User: What surface does this minibinder cover on its target, an ATP-dependent DNA helicase sequence from asterids?

Target: MVVFGLPVPSNKIDGVLENRLLLEEMSYDREALKRQHQNLLPQLNIEQLSVYNAVTDSIENRKQILMFVYGHGGTGKTFLWTTIISDLRSEGKIVLAVAASGIASLFLPSGTTAHSRFKIPIDLTEKKSCDIKKRTFLADLLHRTSLIVWDEAPMSDRRCFEFLDRSLRDVLDCDDQLFGGIYVLLGGDFRKTLLLNSTEFIPMAVLQNLFTM

Starting binder: DLLYFGVPEKEAKEVIEEFKKGNLKAKKLPKPYPFDIIELYEVTYKGKKYIVYQQKNGKFVISKAEIQIFFGEIQ

This is the structural model for those sequences.
């Protein structure tokens, strides 16, 4: 069965045709992505390759990871992201690539802002979670998501991560797992945040709070 | 220096001190490892399990065993 030029598995017509978010994620040219991945993978340096292997192995073996990848300006985090994303999407897996700003999201393959993707409220003082409701198209997308790639993480308010974690635990019915069990890969340039060795770095403080409840 | 995630500071320091002494039951976790990690351990302390590794700069990293948390830099 084919809808909008997309091949759909013949034994799976469970509402995918009506969910525009899922249709977008299934619209990729998987052969082109496979060729892109095959071209990019040999170009990774040893440090990039170590991250790539750990991420893909964890997804394949269902070992939840949370990985924070720092890049000293001009490093190649975008190159690494593109390699990982092309691999997973070529296999039909859903990867949500987000960044803190609209400009940064343009450097991610089919990227969006985190606010737009996850319905993060603009006023973080009045709301305590993302505007994500169960039984919505977005909730269904999240149920099927294999990986979140979040670039420019240090540019985001810590409450954005807290709200997402809270919302994902609720929507996915996984209160005992960080981010509802979704695998998360964070990136950033933290030169002015060399205090990452402290427990009060914005992403680190979020991680500590989320684990301690 | 010590990085800890989801583990109270006092508890994290206790686990790392006993780990350094070789006093804890530790299980080496399988590769692959990201960054410059050489060995990754699951450590048991007072009936709780933790993930422990040491960065190249000598810092230890400890987190709850429920999730593997990695932190590092790439070129």
């Amino acid at each position: 069965m084919v809808v909008f030029g997309l091949p759909v598995p013949s034994n799976k017509i469970d509402g995918v045709l009506e969910n525009r978010l899922l249709l977008e994620e299934m619209s990729y040219d998987r052969e082109a992505l496979k060729r892109q991945h095959q071209n990019l993978l040999p170009q990774l340096n040893i440090e990039q390759l170590s991250v790539y292997n750990a991420v893909t192995d964890s997804i394949e073996n269902r070992k939840q990871i949370l990985m924070f990848v720092y890049g000293h300006g001009g490093t190649g985090k975008t190159f690494l992201w593109t390699t990982i994303i092309s691999d997973l999407r070529s296999e039909g897996k859903i990867v949500l690539a987000v960044a803190a700003s609209g400009i940064a999201s343009l450097f991610l393959p089919s990227g969006t802002t985190a606010h737009s993707r996850f319905k993060i409220p603009i006023d973080l003082t009045e709301k305590k979670s993302c505007d994500i409701k169960k039984r919505t198209f977005l909730a269904d997308l999240l149920h099927r998501t294999s990986l979140i790639v979040w670039d420019e993480a240090p540019m985001s308010d810590r409450r954005c991560f807290e709200f997402l974690d809270r919302s994902l635990r609720d929507v996915l019915d996984c209160d005992d797992q960080l981010f509802g069990g979704i695998y998360v890969l964070l990136g950033g340039d933290f030169r002015k945040t060399l205090l990452l060795n402290s427990t009060e770095f914005i992403p680190m403080a979020v991680l500590q709070n989320l684990f301690t409840m | 220096d010590l990085l800890y995630f989801g583990v109270p500071e006092k508890e994290a320091k206790e686990v790392i001190e006993e780990f350094k002494k070789g006093n804890l039951k530790a299980k080496k976790l399988p590769k692959p490892y990201p960054f410059d990690i050489i060995e990754l351990y699951e450590v048991t302390y007072k009936g709780k399990k933790y993930i422990v590794y040491q960065q190249k700069n000598g810092k230890f990293v400890i987190s709850k065993a429920e999730i593997q948390i990695f932190f590092g830099e790439i070129q």

Expert: It covers a largely hydrophobic target strand, Ile65 to Gly71, and neighbouring helices carrying Val51, Met204 and Phe211. The binder's last strand pairs with that strand through backbone hydrogen bonds. All structures and outcomes here are computed, with each effect judged by comparing predicted interfaces rather than by measurement. Each design is compared with its parent, the best so far.

User: Does binding get worse or better with binder Gly72 to Met and Ile74 to Asp?

Expert: Much worse, the prediction says. In the parent, Gly72 hydrogen-bonds to the backbone of target Phe68 and Tyr70, while Ile74 lies against target Glu47, Val69 and Lys77. The variant has no reliable placement. Methionine may crowd the paired strands, or aspartate may suit that partly greasy site poorly.

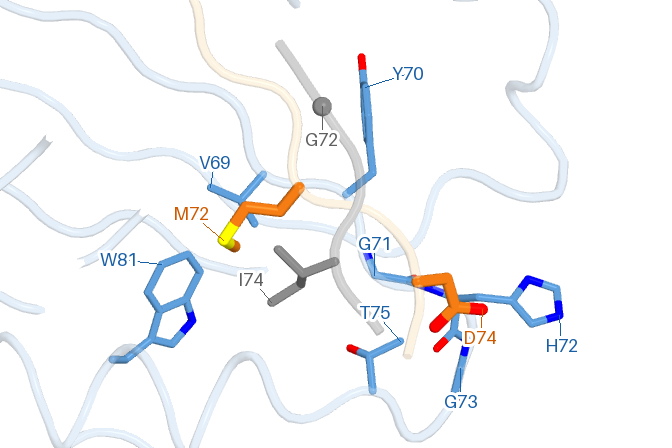
Binder Ile74 to Asp and Gly72 to Met, overlaid on the parent's pose near target Val69, Tyr70 and Gly71, with old side chains gray, new ones orange and target residues blue. The close-ups each come from a single predicted structure, whose polar contacts are dashed; the text follows the consensus of the predictions, so the two can differ.

User: What happens to affinity with binder Ile69 to Ala and Gly72 to Ile?

Expert: Predicted affinity falls sharply, and the binder's position becomes uncertain. Alanine may be too short to replace Ile69's contact with target Phe211, and branched isoleucine may not fit where glycine does.

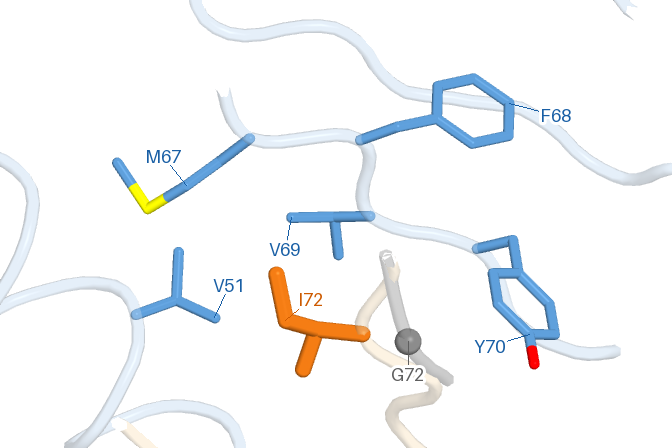
Binder Gly72 to Ile near target Val51, Met67 and Val69.

User: True or false: binder Pro32 to Gly with Phe70 to Tyr costs binding.

Expert: True, much of the predicted binding is lost. The parent's Pro32 rests on target Asn53 and Asp57, and its Phe70 on target Met67. No dependable complex emerges, perhaps because glycine loosens the loop or tyrosine buries a hydroxyl.

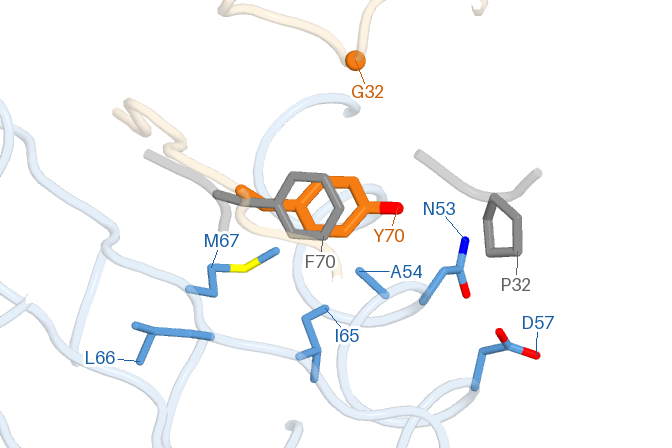
Binder Phe70 to Tyr and Pro32 to Gly near target Asn53, Asp57 and Met67.

User: How do binder Lys64 to Ala, Glu73 to Trp and Ile74 to Met affect the bound state?

Expert: The modelled bound state is greatly destabilised. In the parent, Lys64 only grazes target Phe211, Glu73 lies on target Tyr70, and Ile74 anchors the tail. Tryptophan's bulk or methionine's flexibility could disturb that end, but the new geometry is too uncertain to tell.

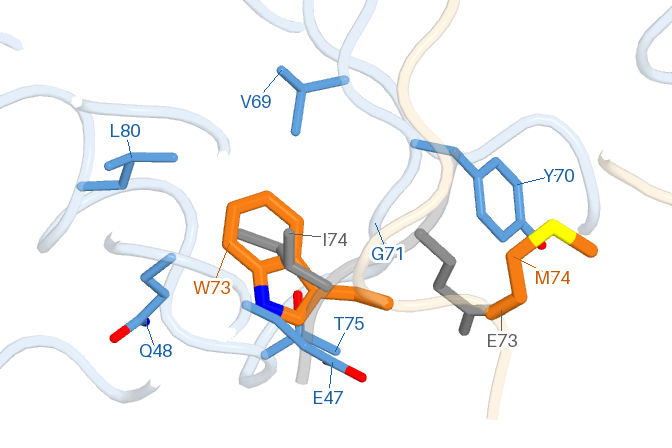
Binder Glu73 to Trp and Ile74 to Met near target Glu47, Val69 and Tyr70.

User: Consider binder Phe35 to Met and Ile67 to Val. Do they raise, lower or preserve binding?

Expert: They lower predicted binding steeply, leaving no trustworthy pose. Both are loop residues: Phe35 covers target Val51, Met67 and Val69, while Ile67 nestles among target Gln64, Ile65, Leu66, Leu178 and Phe211. The replacements remain hydrophobic, which suggests that size and shape matter at one or both sites.

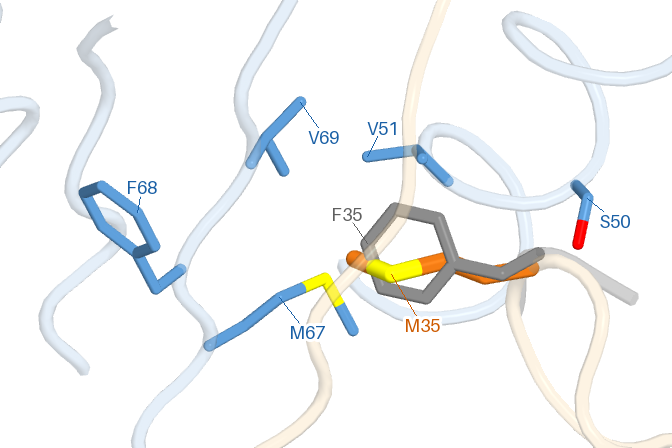
Binder Phe35 to Met near target Val51, Met67 and Val69.

User: Would binder Tyr4 to Pro, Gln68 to Met and Ile69 to Met bind any differently from the parent?

Expert: Yes, more weakly in the prediction. Binder Met68 keeps the backbone bonds to target Gln64 and Leu66, and Met69 touches target Leu66 as well as Phe211. Pro4, however, loses tyrosine's contact and backbone hydrogen bond with target Gln208. Proline lacks an amide hydrogen and fits strands poorly, making it a plausible cause.

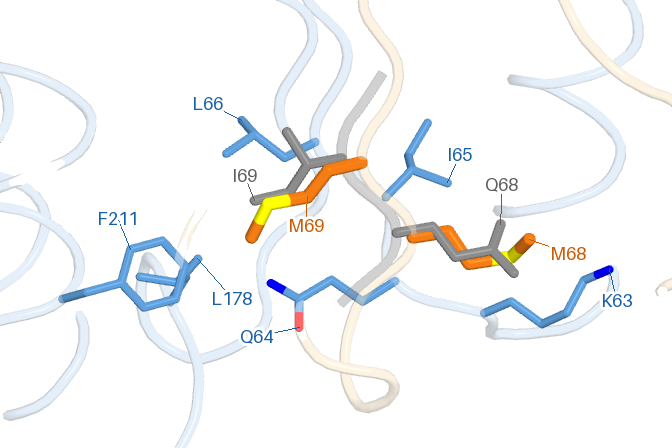
Binder Gln68 to Met and Ile69 to Met near target Gln64, Leu66 and Phe211.

User: Is binding worse or better with binder Gln68 to Asp and Ile69 to Ala?

Expert: Far worse, by prediction, with no settled placement. Aspartate is a poor strand former and may weaken Gln68's pairing with target Gln64 and Leu66, while alanine again removes hydrophobic bulk beside target Phe211.

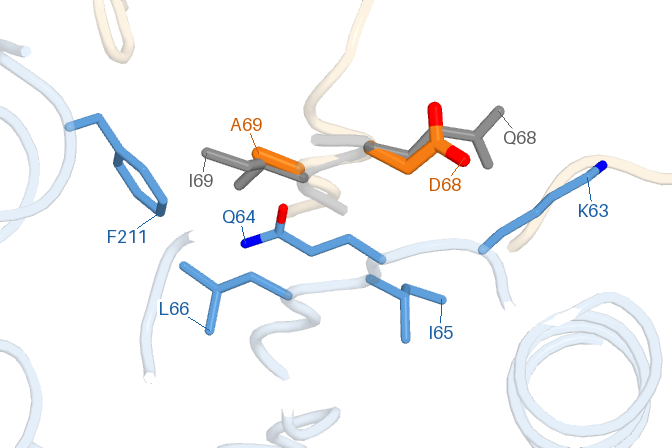
Binder Gln68 to Asp and Ile69 to Ala near target Gln64, Leu66 and Phe211.

User: What happens to affinity with binder Leu3 to Tyr, Phe71 to Ile and Glu73 to Met?

Expert: Predicted affinity rises, and this design becomes the parent. Tyr3 reaches target Met204, where leucine made no lasting contact. Ile71 keeps target Phe68 and Met204 but gives up Tyr70. Met73 retains target Tyr70 and adds Phe190. An uncharged, flexible chain plausibly suits those aromatic rings better than glutamate, though no mutation can be credited alone.

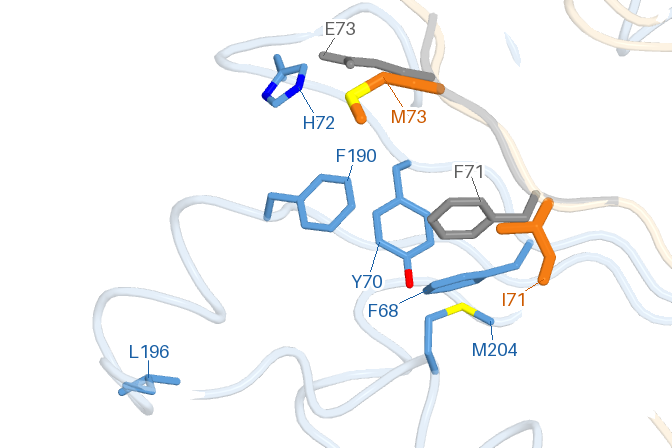
Binder Phe71 to Ile and Glu73 to Met near target Phe68, Tyr70, Phe190 and Met204.

User: True or false: binder Phe5 to Ala, Ile69 to Ala and Ile74 to Tyr cost binding.

Expert: True, the predicted loss is large and the pose unreliable. In this parent, Phe5 touches target Met204, Gln208 and Phe211, with Ile69 also against Phe211. Two alanines probably leave that patch uncovered, and tyrosine may overfill Ile74's site by target Val69 and Leu80.

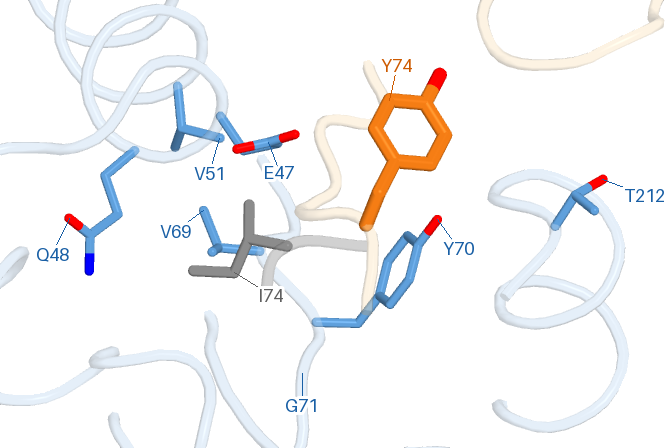
Binder Ile74 to Tyr near target Glu47, Val69 and Tyr70.

User: How do binder Gln68 to Tyr and Ile69 to Val affect the bound state?

Expert: The modelled bound state is stabilised, so both mutations are carried into a new parent. Tyr68 lays its ring against target Lys63 and Ile65, and its backbone bonds to target Gln64 as well as Leu66. Val69 gives up target Phe211 and only brushes Leu66 and Leu207, while binder Phe5 loses target Met204. The ring's added contacts may outweigh those losses, and both new residues favor strands.

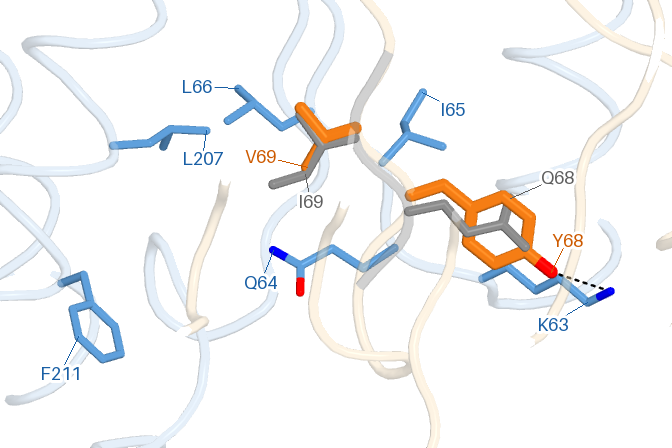
Binder Gln68 to Tyr and Ile69 to Val near target Lys63, Ile65, Leu66 and Phe211.

User: Consider binder Tyr3 to Arg and Gly72 to Leu. Do they raise, lower or preserve binding?

Expert: They lower predicted binding severely, and no convincing complex forms. Arginine replaces a ring resting on target Glu200 and Met204. Every design replacing binder Gly72 has fared this way, suggesting little room there, although each carries another mutation.

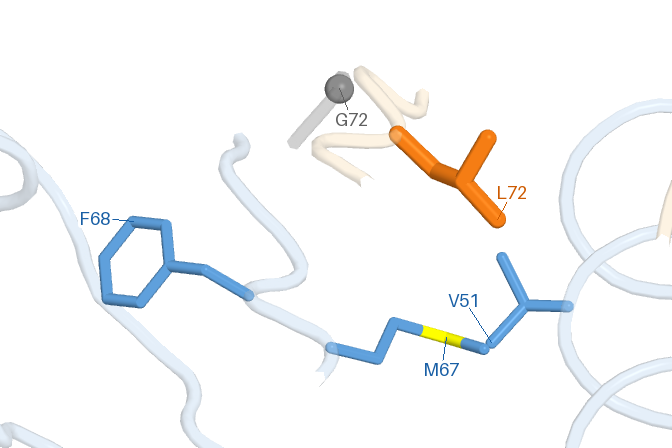
Binder Gly72 to Leu near target Val51, Met67 and Phe68.

User: Would binder Pro34 to Gln and Met73 to Trp bind any differently from the parent?

Expert: Yes, far more weakly as modelled, with the placement in doubt. Polar glutamine may be a poor substitute for Pro34 against target Val51, Ala54 and Met67. Tryptophan may be too bulky for Met73's place beside target Tyr70 and Phe190.

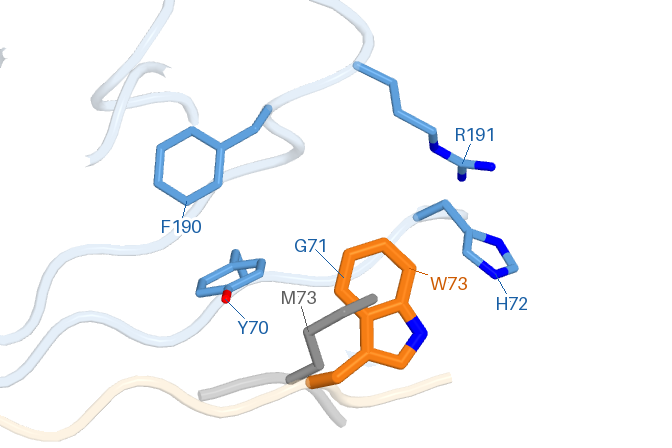
Binder Met73 to Trp near target Tyr70 and Phe190.

User: Does binding get worse or better with binder Glu66 to Ser and Ile67 to Thr?

Expert: Much worse, according to the prediction. Ser66, like glutamate, only skims target Gln64. Thr67 gains a hydrogen bond to target Gln64 but loses isoleucine's contacts with target Ile65, Leu66 and Leu178. The polar bond apparently cannot make up for that hydrophobic packing.

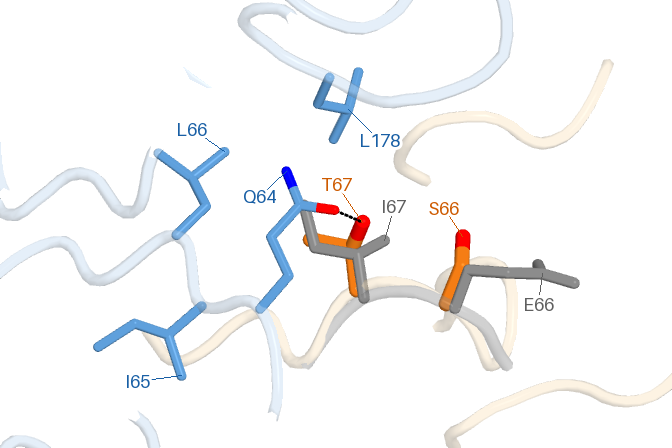
Binder Ile67 to Thr and Glu66 to Ser near target Gln64, Ile65, Leu66 and Leu178.

User: What happens to affinity with binder Phe5 to Arg, Val69 to Leu and Phe70 to Trp?

Expert: Predicted affinity drops steeply, without a credible pose. Arginine brings charge to Phe5's contact with target Leu207, and tryptophan may crowd Phe70's site on target Met67. Val69 has so little contact that the interface says little about leucine's effect.

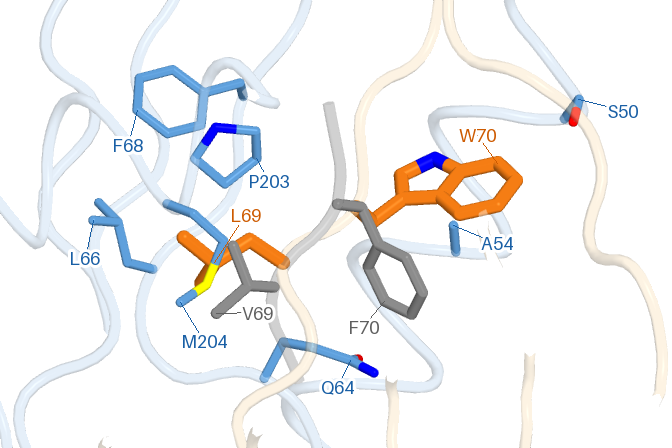
Binder Phe70 to Trp and Val69 to Leu near target Ala54, Leu66 and Phe68.

User: True or false: binder Ile74 to Asp with Gln75 to Gly costs binding.

Expert: True, predicted binding suffers heavily and the binder cannot be placed with confidence. The parent's Ile74 sits among target Glu47, Gln48, Val69 and Lys77, and Gln75 makes backbone hydrogen bonds to target Asn45 and Glu47. Aspartate may be repelled by Glu47, and glycine may loosen the tail.

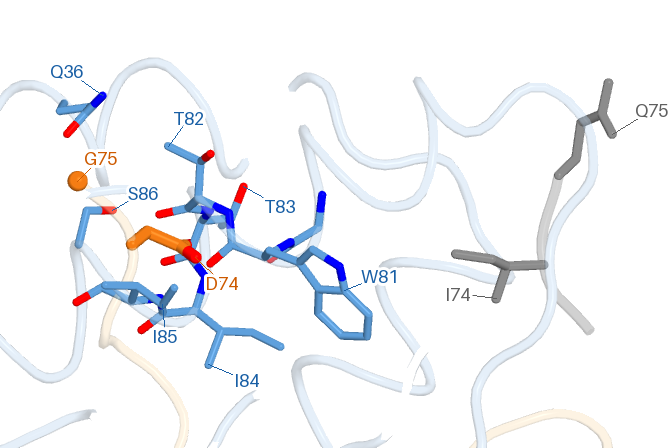
Binder Ile74 to Asp and Gln75 to Gly, overlaid on the parent's pose, with target Leu80, Trp81 and Thr82.

User: Which design is best overall?

Expert: The one combining Leu3 to Tyr, Gln68 to Tyr, Ile69 to Val, Phe71 to Ile and Glu73 to Met. It is predicted to bind far better than the start, with a confidently modelled interface.

Final binder: DLYYFGVPEKEAKEVIEEFKKGNLKAKKLPKPYPFDIIELYEVTYKGKKYIVYQQKNGKFVISKAEIYVFIGMIQ

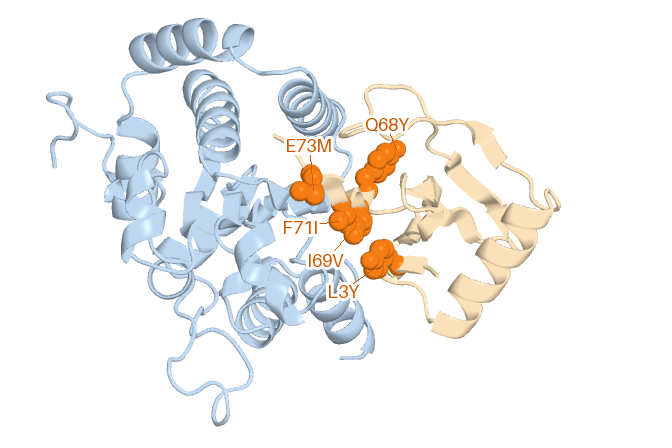
The whole final complex, with the target pale blue, the binder pale orange and side chains differing from the start as orange spheres.

User: What does this target want from a binder?

Expert: The predictions favor a paired strand flanked by fitted hydrophobic side chains, though grouped mutations leave individual preferences tentative. Binder Tyr68, Phe70, Gly72 and Ile74 carry the backbone pairing with target Gln64, Leu66, Phe68 and Tyr70.

On the binder, they favor aromatic rings at 3, 5, 35, 68 and 70, isoleucine at 67, 71 and 74, valine or isoleucine at 69, flexible methionine at 73 and no side chain at 72. Prolines at 32 and 34 help cover the helix carrying target Val51.

They disfavor designs with polar or charged residues at binder 5, 34, 67 or 74, proline at 4, alanine at 69, larger rings at 70, tryptophan at 73, or added bulk at 72.